# Designing a minibinder against aminoglycoside N(6')-acetyltransferase type 1

The starting design is a 64-residue helical minibinder that lays its first helix across the β-strands of aminoglycoside N(6')-acetyltransferase type 1 from Acidipropionibacterium. Structures and outcomes here are computed rather than measured, so every statement about binding is a prediction drawn from a modeled interface.

Target sequence: MTMRAAGPADLDRVMGVELESFGDWSKGRRTAWSPTAWQADLDAAAESRAVTGRLVLIEVDDDRALGVADFHHVAETCDLDRIMVLPAARGAGLAGDLLESGMRWAAGRGARRMILETHDENVAALRLYRSHGFTTISRRPGYYGPGRDALVMSAPLPAGEPASPEGPARTEENHV

Starting design: MEEFSEEELKEIASFFIRKLERYIKFGQPSYPPTPEDLKLIKSQLKNKKFIKKLNKLFEEFEKL

Predicted complex (target, then binder):
């Protein structure tokens, strides 16, 4: 199993993770990303990180992606736009590995913080994020439906030394 | 609601701008900011450029 940067040729692999991980966690507010949206991000990731950067990370086993994460660096902030691990691959620390690698990459690019949005009832995701220094900075009541809130969370990133995007392995995450 | 520094408000506003831009470009299945999100930002953020950009993007979103 290998973590690496994804490129345009990885669209089918990423869509495999998207479609198998998709769930109606929010009862109609959470849907799978389209191939068009993923292709745009994969194309951007292949272009350049010099001005504004996008990184898509995948964990691959036998040419099959088991997890994917999508990061977007803009100025002082890096967004975690999406993170998914196949149901069968959960519990092996893949989501933690993807998140940690993306955080190190973002810090190496000069980002001072990472921002994300998550469902307040996604206990596994909240546990993962909080263990990596994320705290809630905004709550969006009823965003996913009555009684189902979205949380905007942020974590500080260490200034200075660049790190390898292939950081240590940890923790599962699923959008289901 | 918590008070945010101007820097924090700019970061939240910038995050919502990126979400709106993505929704406008790709449509579903994106999750755009709500009117409540905009109200929160407008109540505390003093930077007129961010407010103007948010309003413009939200008007584009409402046409969808």
């Amino acid at each position: 199993m290998t973590m690496r940067a994804a490129g345009p040729a990885d669209l089918d692999r990423v869509m495999g993770v998207e479609l198998e991980s998709f769930g109606d966690w929010s009862k109609g507010r959470r849907t799978a990303w389209s191939p068009t949206a993923w292709q745009a991000d994969l194309d951007a990731a292949a272009e350049s990180r010099a001005v504004t950067g996008r990184l898509v990370l995948i964990e691959v086993d036998d040419d099959r992606a088991l997890g994917v994460a999508d990061f977007h660096h803009v100025a002082e902030t890096c967004d975690l736009d999406r993170i998914m691990v196949l149901p069968a691959a959960r519990g092996a620390g893949l989501a933690g590995d993807l998140l940690e690698s993306g955080m190190r990459w973002a810090a190496g690019r000069g980002a001072r913080r990472m921002i994300l949005e998550t469902h307040d009832e996604n206990v596994a995701a909240l546990r993962l994020y909080r263990s990596h220094g994320f705290t809630t900075i905004s709550r969006r009541p009823g965003y996913y439906g009555p009684g189902r809130d979205a949380l905007v969370m942020s974590a500080p990133l260490p200034a200075g030394e660049p790190a390898s995007p292939e950081g240590p392995a940890r923790t599962e995450e699923n959008h289901v | 609601m918590e008070e945010f520094s101007e820097e924090e408000l700019k970061e939240i506003a910038s995050f919502f701008i990126r979400k709106l831009e993505r929704y406008i470009k790709f449509g579903q299945p994106s999750y755009p900011p709500t009117p409540e999100d905009l109200k929160l930002i407008k109540s505390q953020l003093k930077n007129k450029k961010f407010i103007k950009k948010l309003n413009k993007l939200f008007e584009e979103f409402e046409k969808l």

Along that helix, the binder's Phe15 rests on the target's Asp79, Ile115, Glu117 and Val152. Binder Glu11, Arg18 and Arg22 form salt bridges with target Arg113, Asp79 and Asp41, respectively. The following loop runs past the target's Trp33 and Tyr143, and Asp37 in the binder's second helix pairs with target Arg140. The start serves as the running best until a variant scores above it.

## K19L + Y31F + D37L

This variant scores level with the start and is not kept. The pose shifts: binder Phe31, lacking the hydroxyl, leaves the target's loops for Asp81 and Glu117, Leu37 trades the Arg140 salt bridge for packing on Val74, and Leu19 finds His72. The new contacts appear to offset the lost ones.

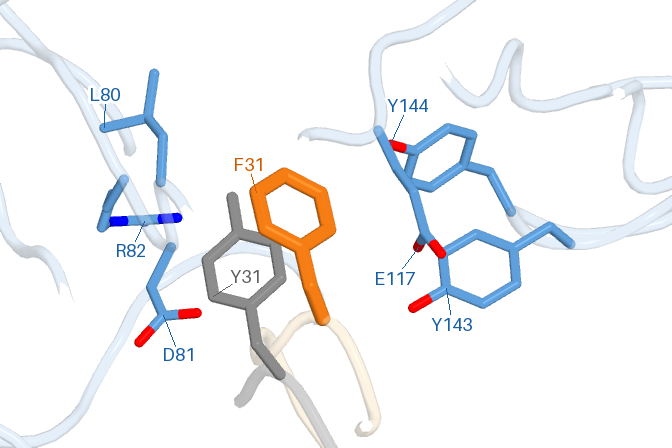
Y31F near target Asp81, Glu117 and Tyr143, with the old binder laid onto the new pose (old side chain gray, new orange, target residues blue). These views use one predicted model apiece and draw its polar contacts as dashes; the description keeps to bonds found in a majority of the models.

## E11R + R18L

The pair scores far below the running best, and no reliable pose emerges. Binder Arg11 would face the target's positive Arg113, while Leu18 cannot form a salt bridge with Asp79. Either could be responsible.

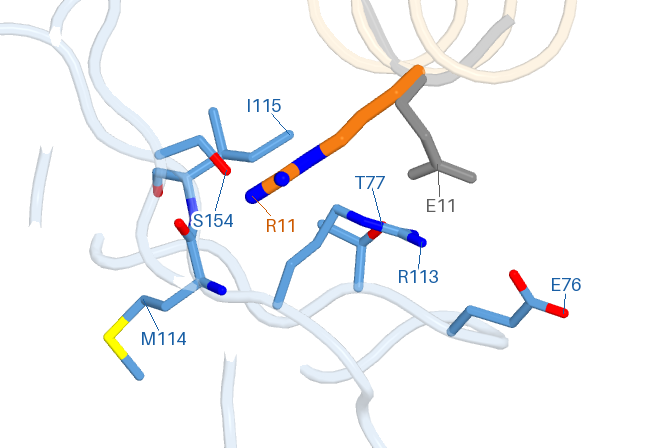
E11R laid onto the earlier pose, near target Glu76, Thr77 and Arg113.

## R18N + R22K + D37E

Again the variant scores far below the start, with its placement uncertain. Binder Lys22 and Glu37 preserve their charges, whereas Asn18 is short and neutral. Losing the bridge to target Asp79 is the likeliest cause, though it is not isolated.

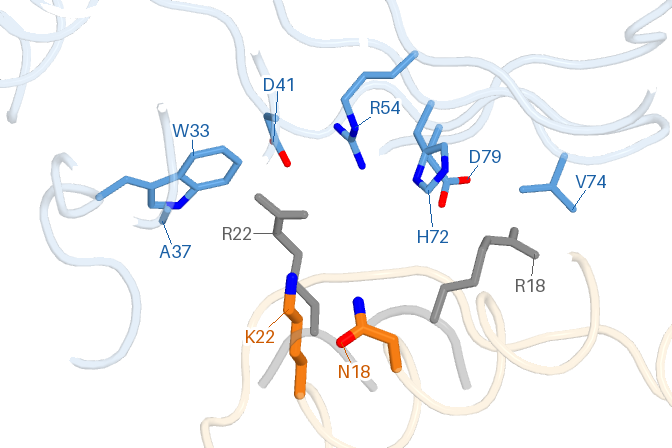
R22K and R18N, with target Trp33, Asp41, Val74 and Asp79.

## E11Q + N47D

This combination scores above the start and becomes the running best. Binder Gln11 gives up the salt bridge to target Arg113 and the hydrogen bond to Thr77, but still packs on Arg113 and now hydrogen-bonds to Ser154. A neutral amide may sit more easily near the target's acidic Glu76. Position 47 makes no lasting contact before or after, although an indirect effect is possible.

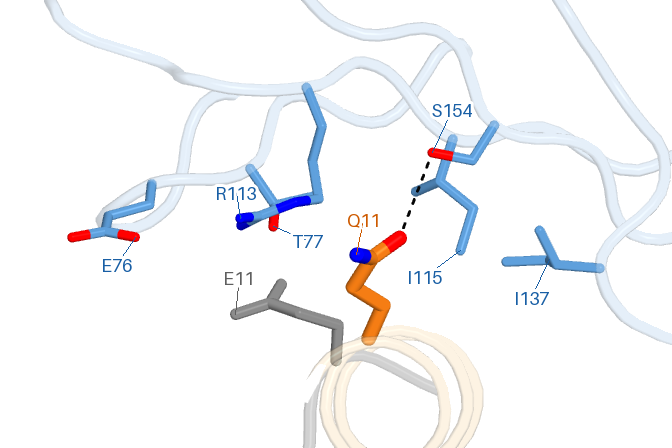
E11Q among target Glu76, Thr77, Arg113 and Ser154.

## F16E + K19H

Together these score below the running best. Binder Phe16 covers target Arg140 and Val152; Glu16 offers only a salt bridge to Arg140, and His19 settles against Glu117. The binder's loop also loses contacts with Arg140 and Tyr143. The charge pair seems a poor exchange for aromatic packing.

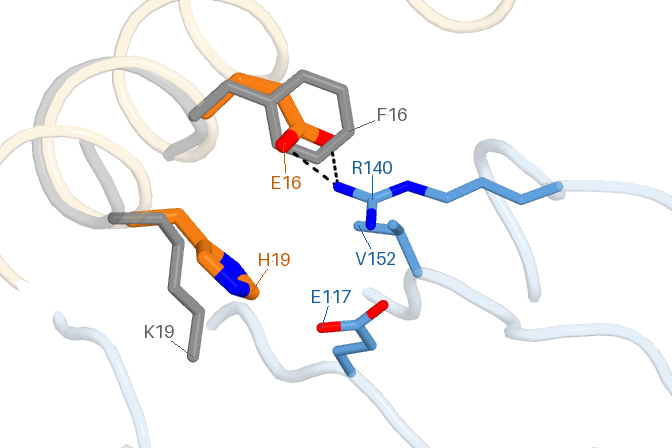
F16E and K19H, with target Glu117, Arg140 and Val152.

## E7G + Q11N

The variant scores about even with the running best, which stands. Binder Gly7 sheds both an attraction to target Arg113 and a repulsion from Glu76, which may cancel. The shorter Asn11 hydrogen-bonds to Arg113 instead of Ser154, suggesting that either amide fits.

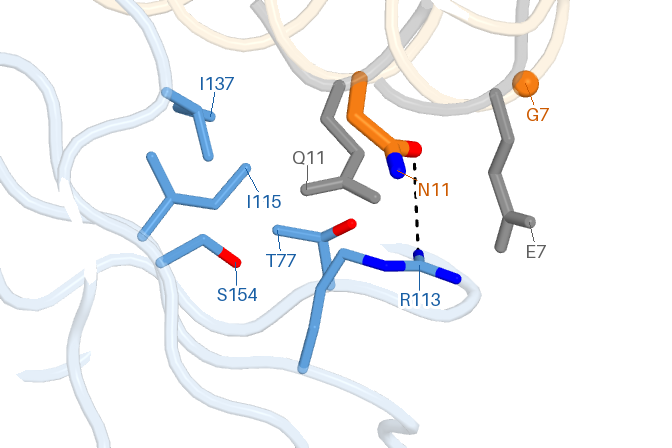
Q11N and E7G near target Thr77, Arg113 and Ser154.

## R22H + Y31N

These mutations score below the running best. Binder His22 only grazes target Asp41, where arginine makes a salt bridge and also leans on Trp33. Asn31 hydrogen-bonds to Glu117 but loses the tyrosine's packing on Thr31 and Tyr144. The missing charge at 22 is a plausible cause, but the effects cannot be separated.

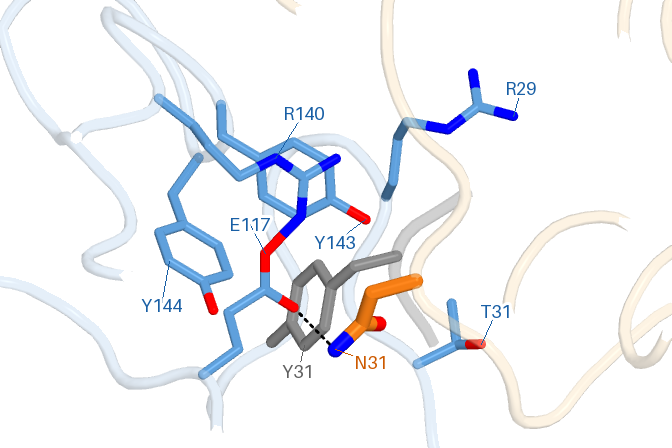
Y31N, with target Thr31, Glu117, Tyr143 and Tyr144.

## E7K + R18M

This pair scores far below the running best, and the model cannot place it convincingly. Binder Met18 might still pack on target Val74, but it has no charge for Asp79. Lys7 also turns an attraction to Arg113 into a potential repulsion.

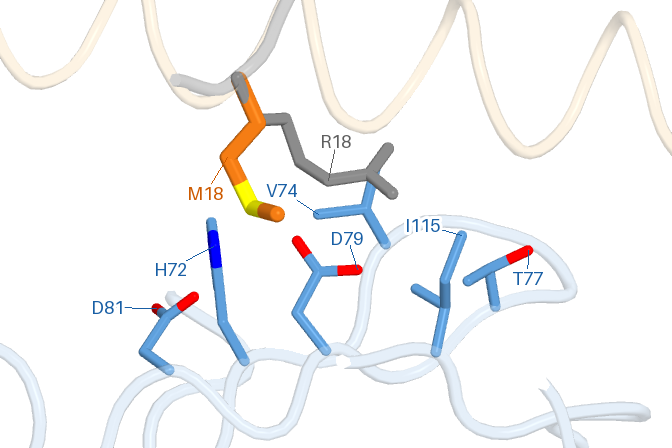
R18M laid onto the earlier pose, near target Val74 and Asp79.

## K19L + R22L + P33G

The result scores far below the running best, without a dependable pose. Binder Lys19 and Pro33 hardly contact the target, so suspicion falls on Leu22, which cannot pair with target Asp41. Glycine may also loosen the binder's loop.

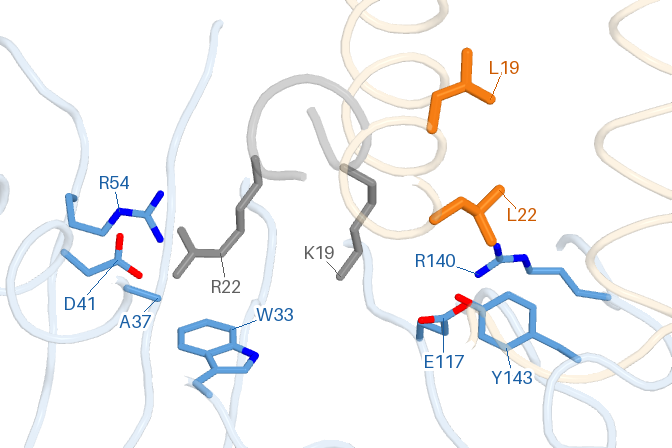
R22L and K19L laid onto the earlier pose, with target Trp33, Asp41 and Glu117.

## I12P + F15Y

Here the variant scores below the running best. Binder Pro12 keeps isoleucine's contacts with target Ile137 and Ser138, but proline lacks the backbone NH a helix needs and may distort it. Tyr15 gains a hydrogen bond to the backbone of Glu117 while losing the phenylalanine's packing on Leu116 and Val152.

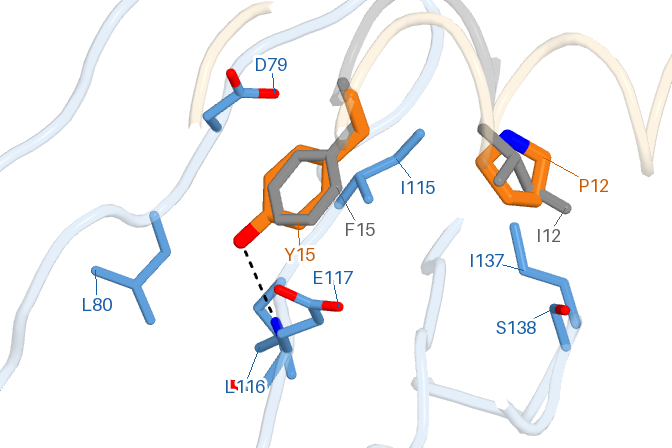
F15Y and I12P, with target Ile115, Leu116, Glu117 and Ile137.

## R22V + S30F

Far below the running best is where this pair scores, and its pose is unresolved. Binder Val22 has neither the reach nor the charge for target Asp41. Phe30 puts a bulky ring where serine just brushes Trp33, Arg82 and Tyr143, so crowding could contribute.

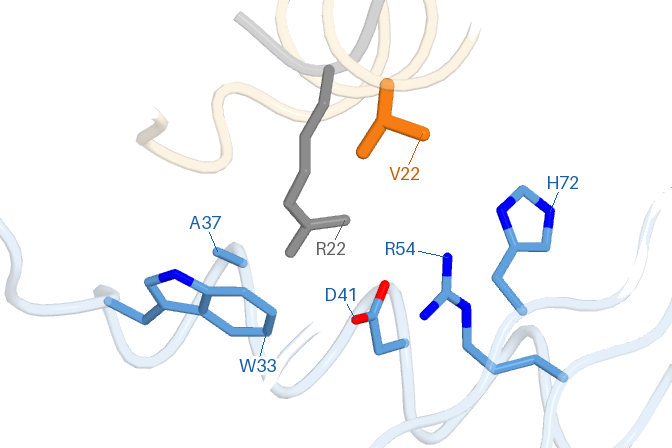
R22V, with target Trp33, Asp41 and Arg54.

## F26Q + Q28V + S30D

The trio scores above the running best, and all three are carried forward. Binder Gln26 exchanges packing on target Thr36, Ala37 and Ala40 for a hydrogen bond to Asp41. Val28 lies against Trp33, which Gln28 does not hold. Asp30 turns a glancing contact into a hydrogen bond with Trp33 and a salt bridge with Arg82. Meanwhile binder Arg22 leaves Trp33 and adds a bridge to Asp81. The gain probably reflects this better polar matching, though no single mutation can be credited.

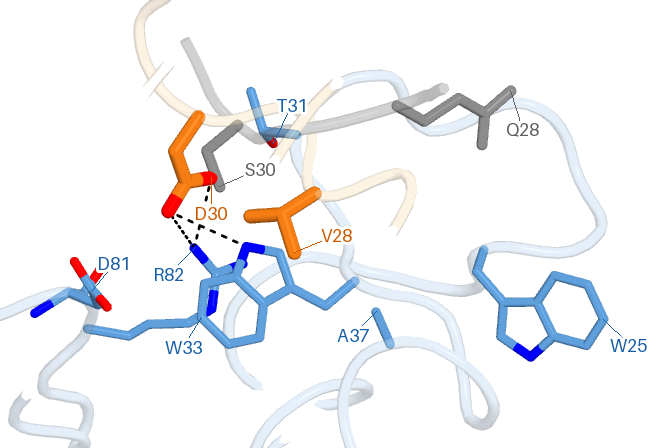
S30D and Q28V, with target Trp33, Asp81 and Arg82.

## Y31H + D37Q

This variant scores far below the new running best. Binder His31 keeps backbone hydrogen bonding but loses the tyrosine's contacts with target Glu117 and Tyr144. Gln37 reduces the Arg140 salt bridge to a hydrogen bond. Binder Asp30 also lets go of Trp33 and Arg82, and that wider disruption may explain the size of the drop.

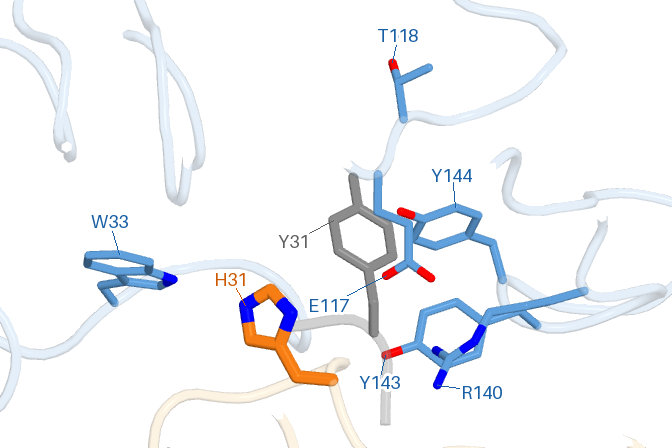
Y31H, with target Glu117, Arg140, Tyr143 and Tyr144.

## Y31G + P32L

The pair scores above the running best and replaces it. Binder Gly31 merely skims the target, and Leu32 keeps proline's backbone hydrogen bonds to target Arg140 and Tyr143. These local contacts do not explain the gain. A more flexible loop may let the binder settle, since its Gln26 now reaches Ala40 and the backbone of Ala37. The tyrosine ring is evidently dispensable here, so its loss alone is unlikely to explain the earlier drops.

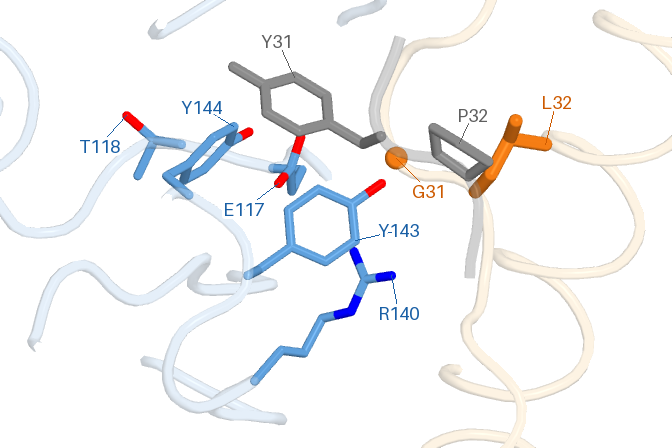
Y31G and P32L, with target Glu117, Arg140 and Tyr143.

## F15Y + F61K

This variant scores on a par with the running best and is set aside. Binder Tyr15 hydrogen-bonds to target Glu117 and retains Ile115 and Val152 but loses Leu116, while position 61 stays off the interface. Tyrosine's tolerance here points to proline as the likelier problem in I12P + F15Y.

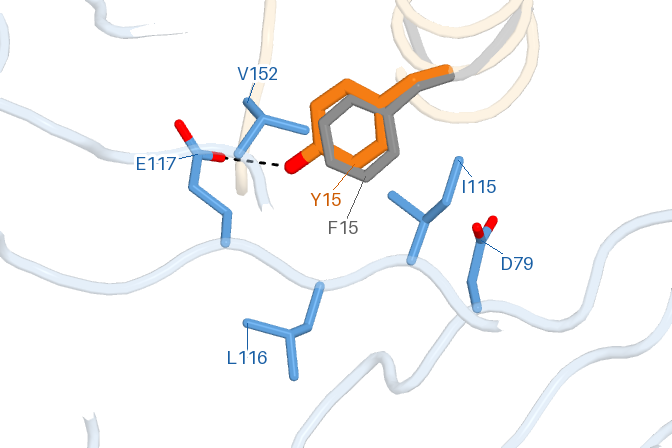
F15Y among target Ile115, Leu116, Glu117 and Val152.

## F15Y + R22K + F61K

These three also score level with the running best, which is retained. Binder Tyr15 again bonds to target Glu117, now without packing on Val152, and Lys61 remains clear of the target. Lys22 preserves arginine's bridges to Asp41 and Asp81 and touches Trp33. As R22K is the only difference from the previous variant, positive charge seems to matter more than which basic residue supplies it.

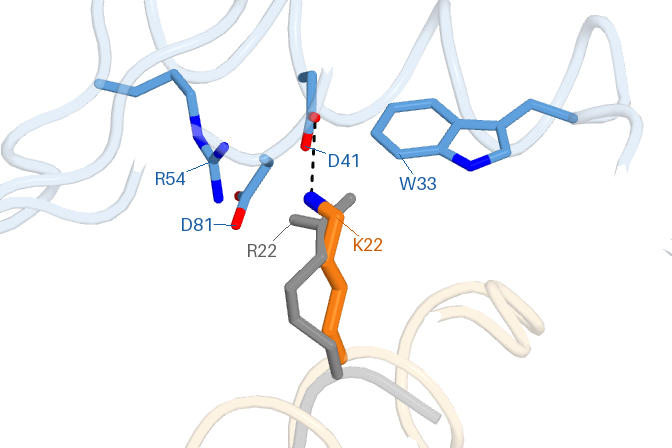
R22K, with target Trp33, Asp41, Arg54 and Asp81.

## What this target wants from a binder

The best design overall carries E11Q + F26Q + Q28V + S30D + Y31G + P32L + N47D. It scores far above the start, and its interface is predicted with confidence.

Final design: MEEFSEEELKQIASFFIRKLERYIKQGVPDGLPTPEDLKLIKSQLKDKKFIKKLNKLFEEFEKL

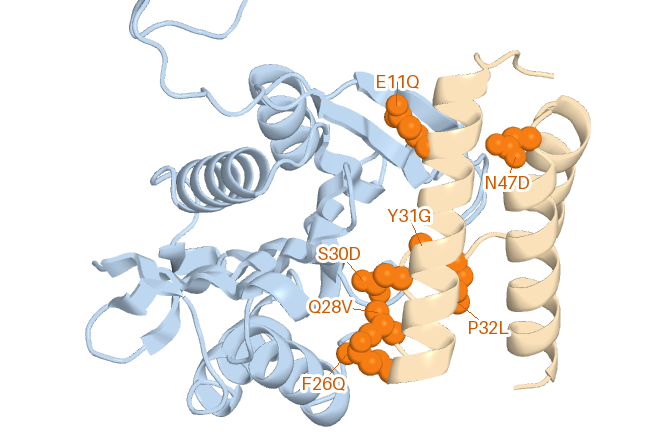
The final complex, target pale blue and binder pale orange, with side chains that differ from the start as orange spheres.

The predictions favor a first helix that combines nonpolar packing with positive charge. The binder's Ile12 covers target Ile137, Phe or Tyr at 15 rests on Ile115 and Glu117, and Phe16 lies on Arg140. Arg18 pairs with Asp79, and Arg or Lys at 22 with Asp41 and Asp81. A neutral amide at 11 suits the site beside Arg113.

Further along, they favor Gln26 facing target Asp41, Val28 on Trp33, Asp30 opposite Arg82 and Asp37 opposite Arg140. The Gly31–Leu32 segment holds Arg140 and Tyr143 through its backbone.

Above all, the predictions argue against uncharged residues at binder positions 18 and 22: every such variant scores below the running best, though always with other mutations present. More tentatively, they disfavor proline at 12, an acid at 16, and new positive charge at 7 or 11 near the target's Arg113.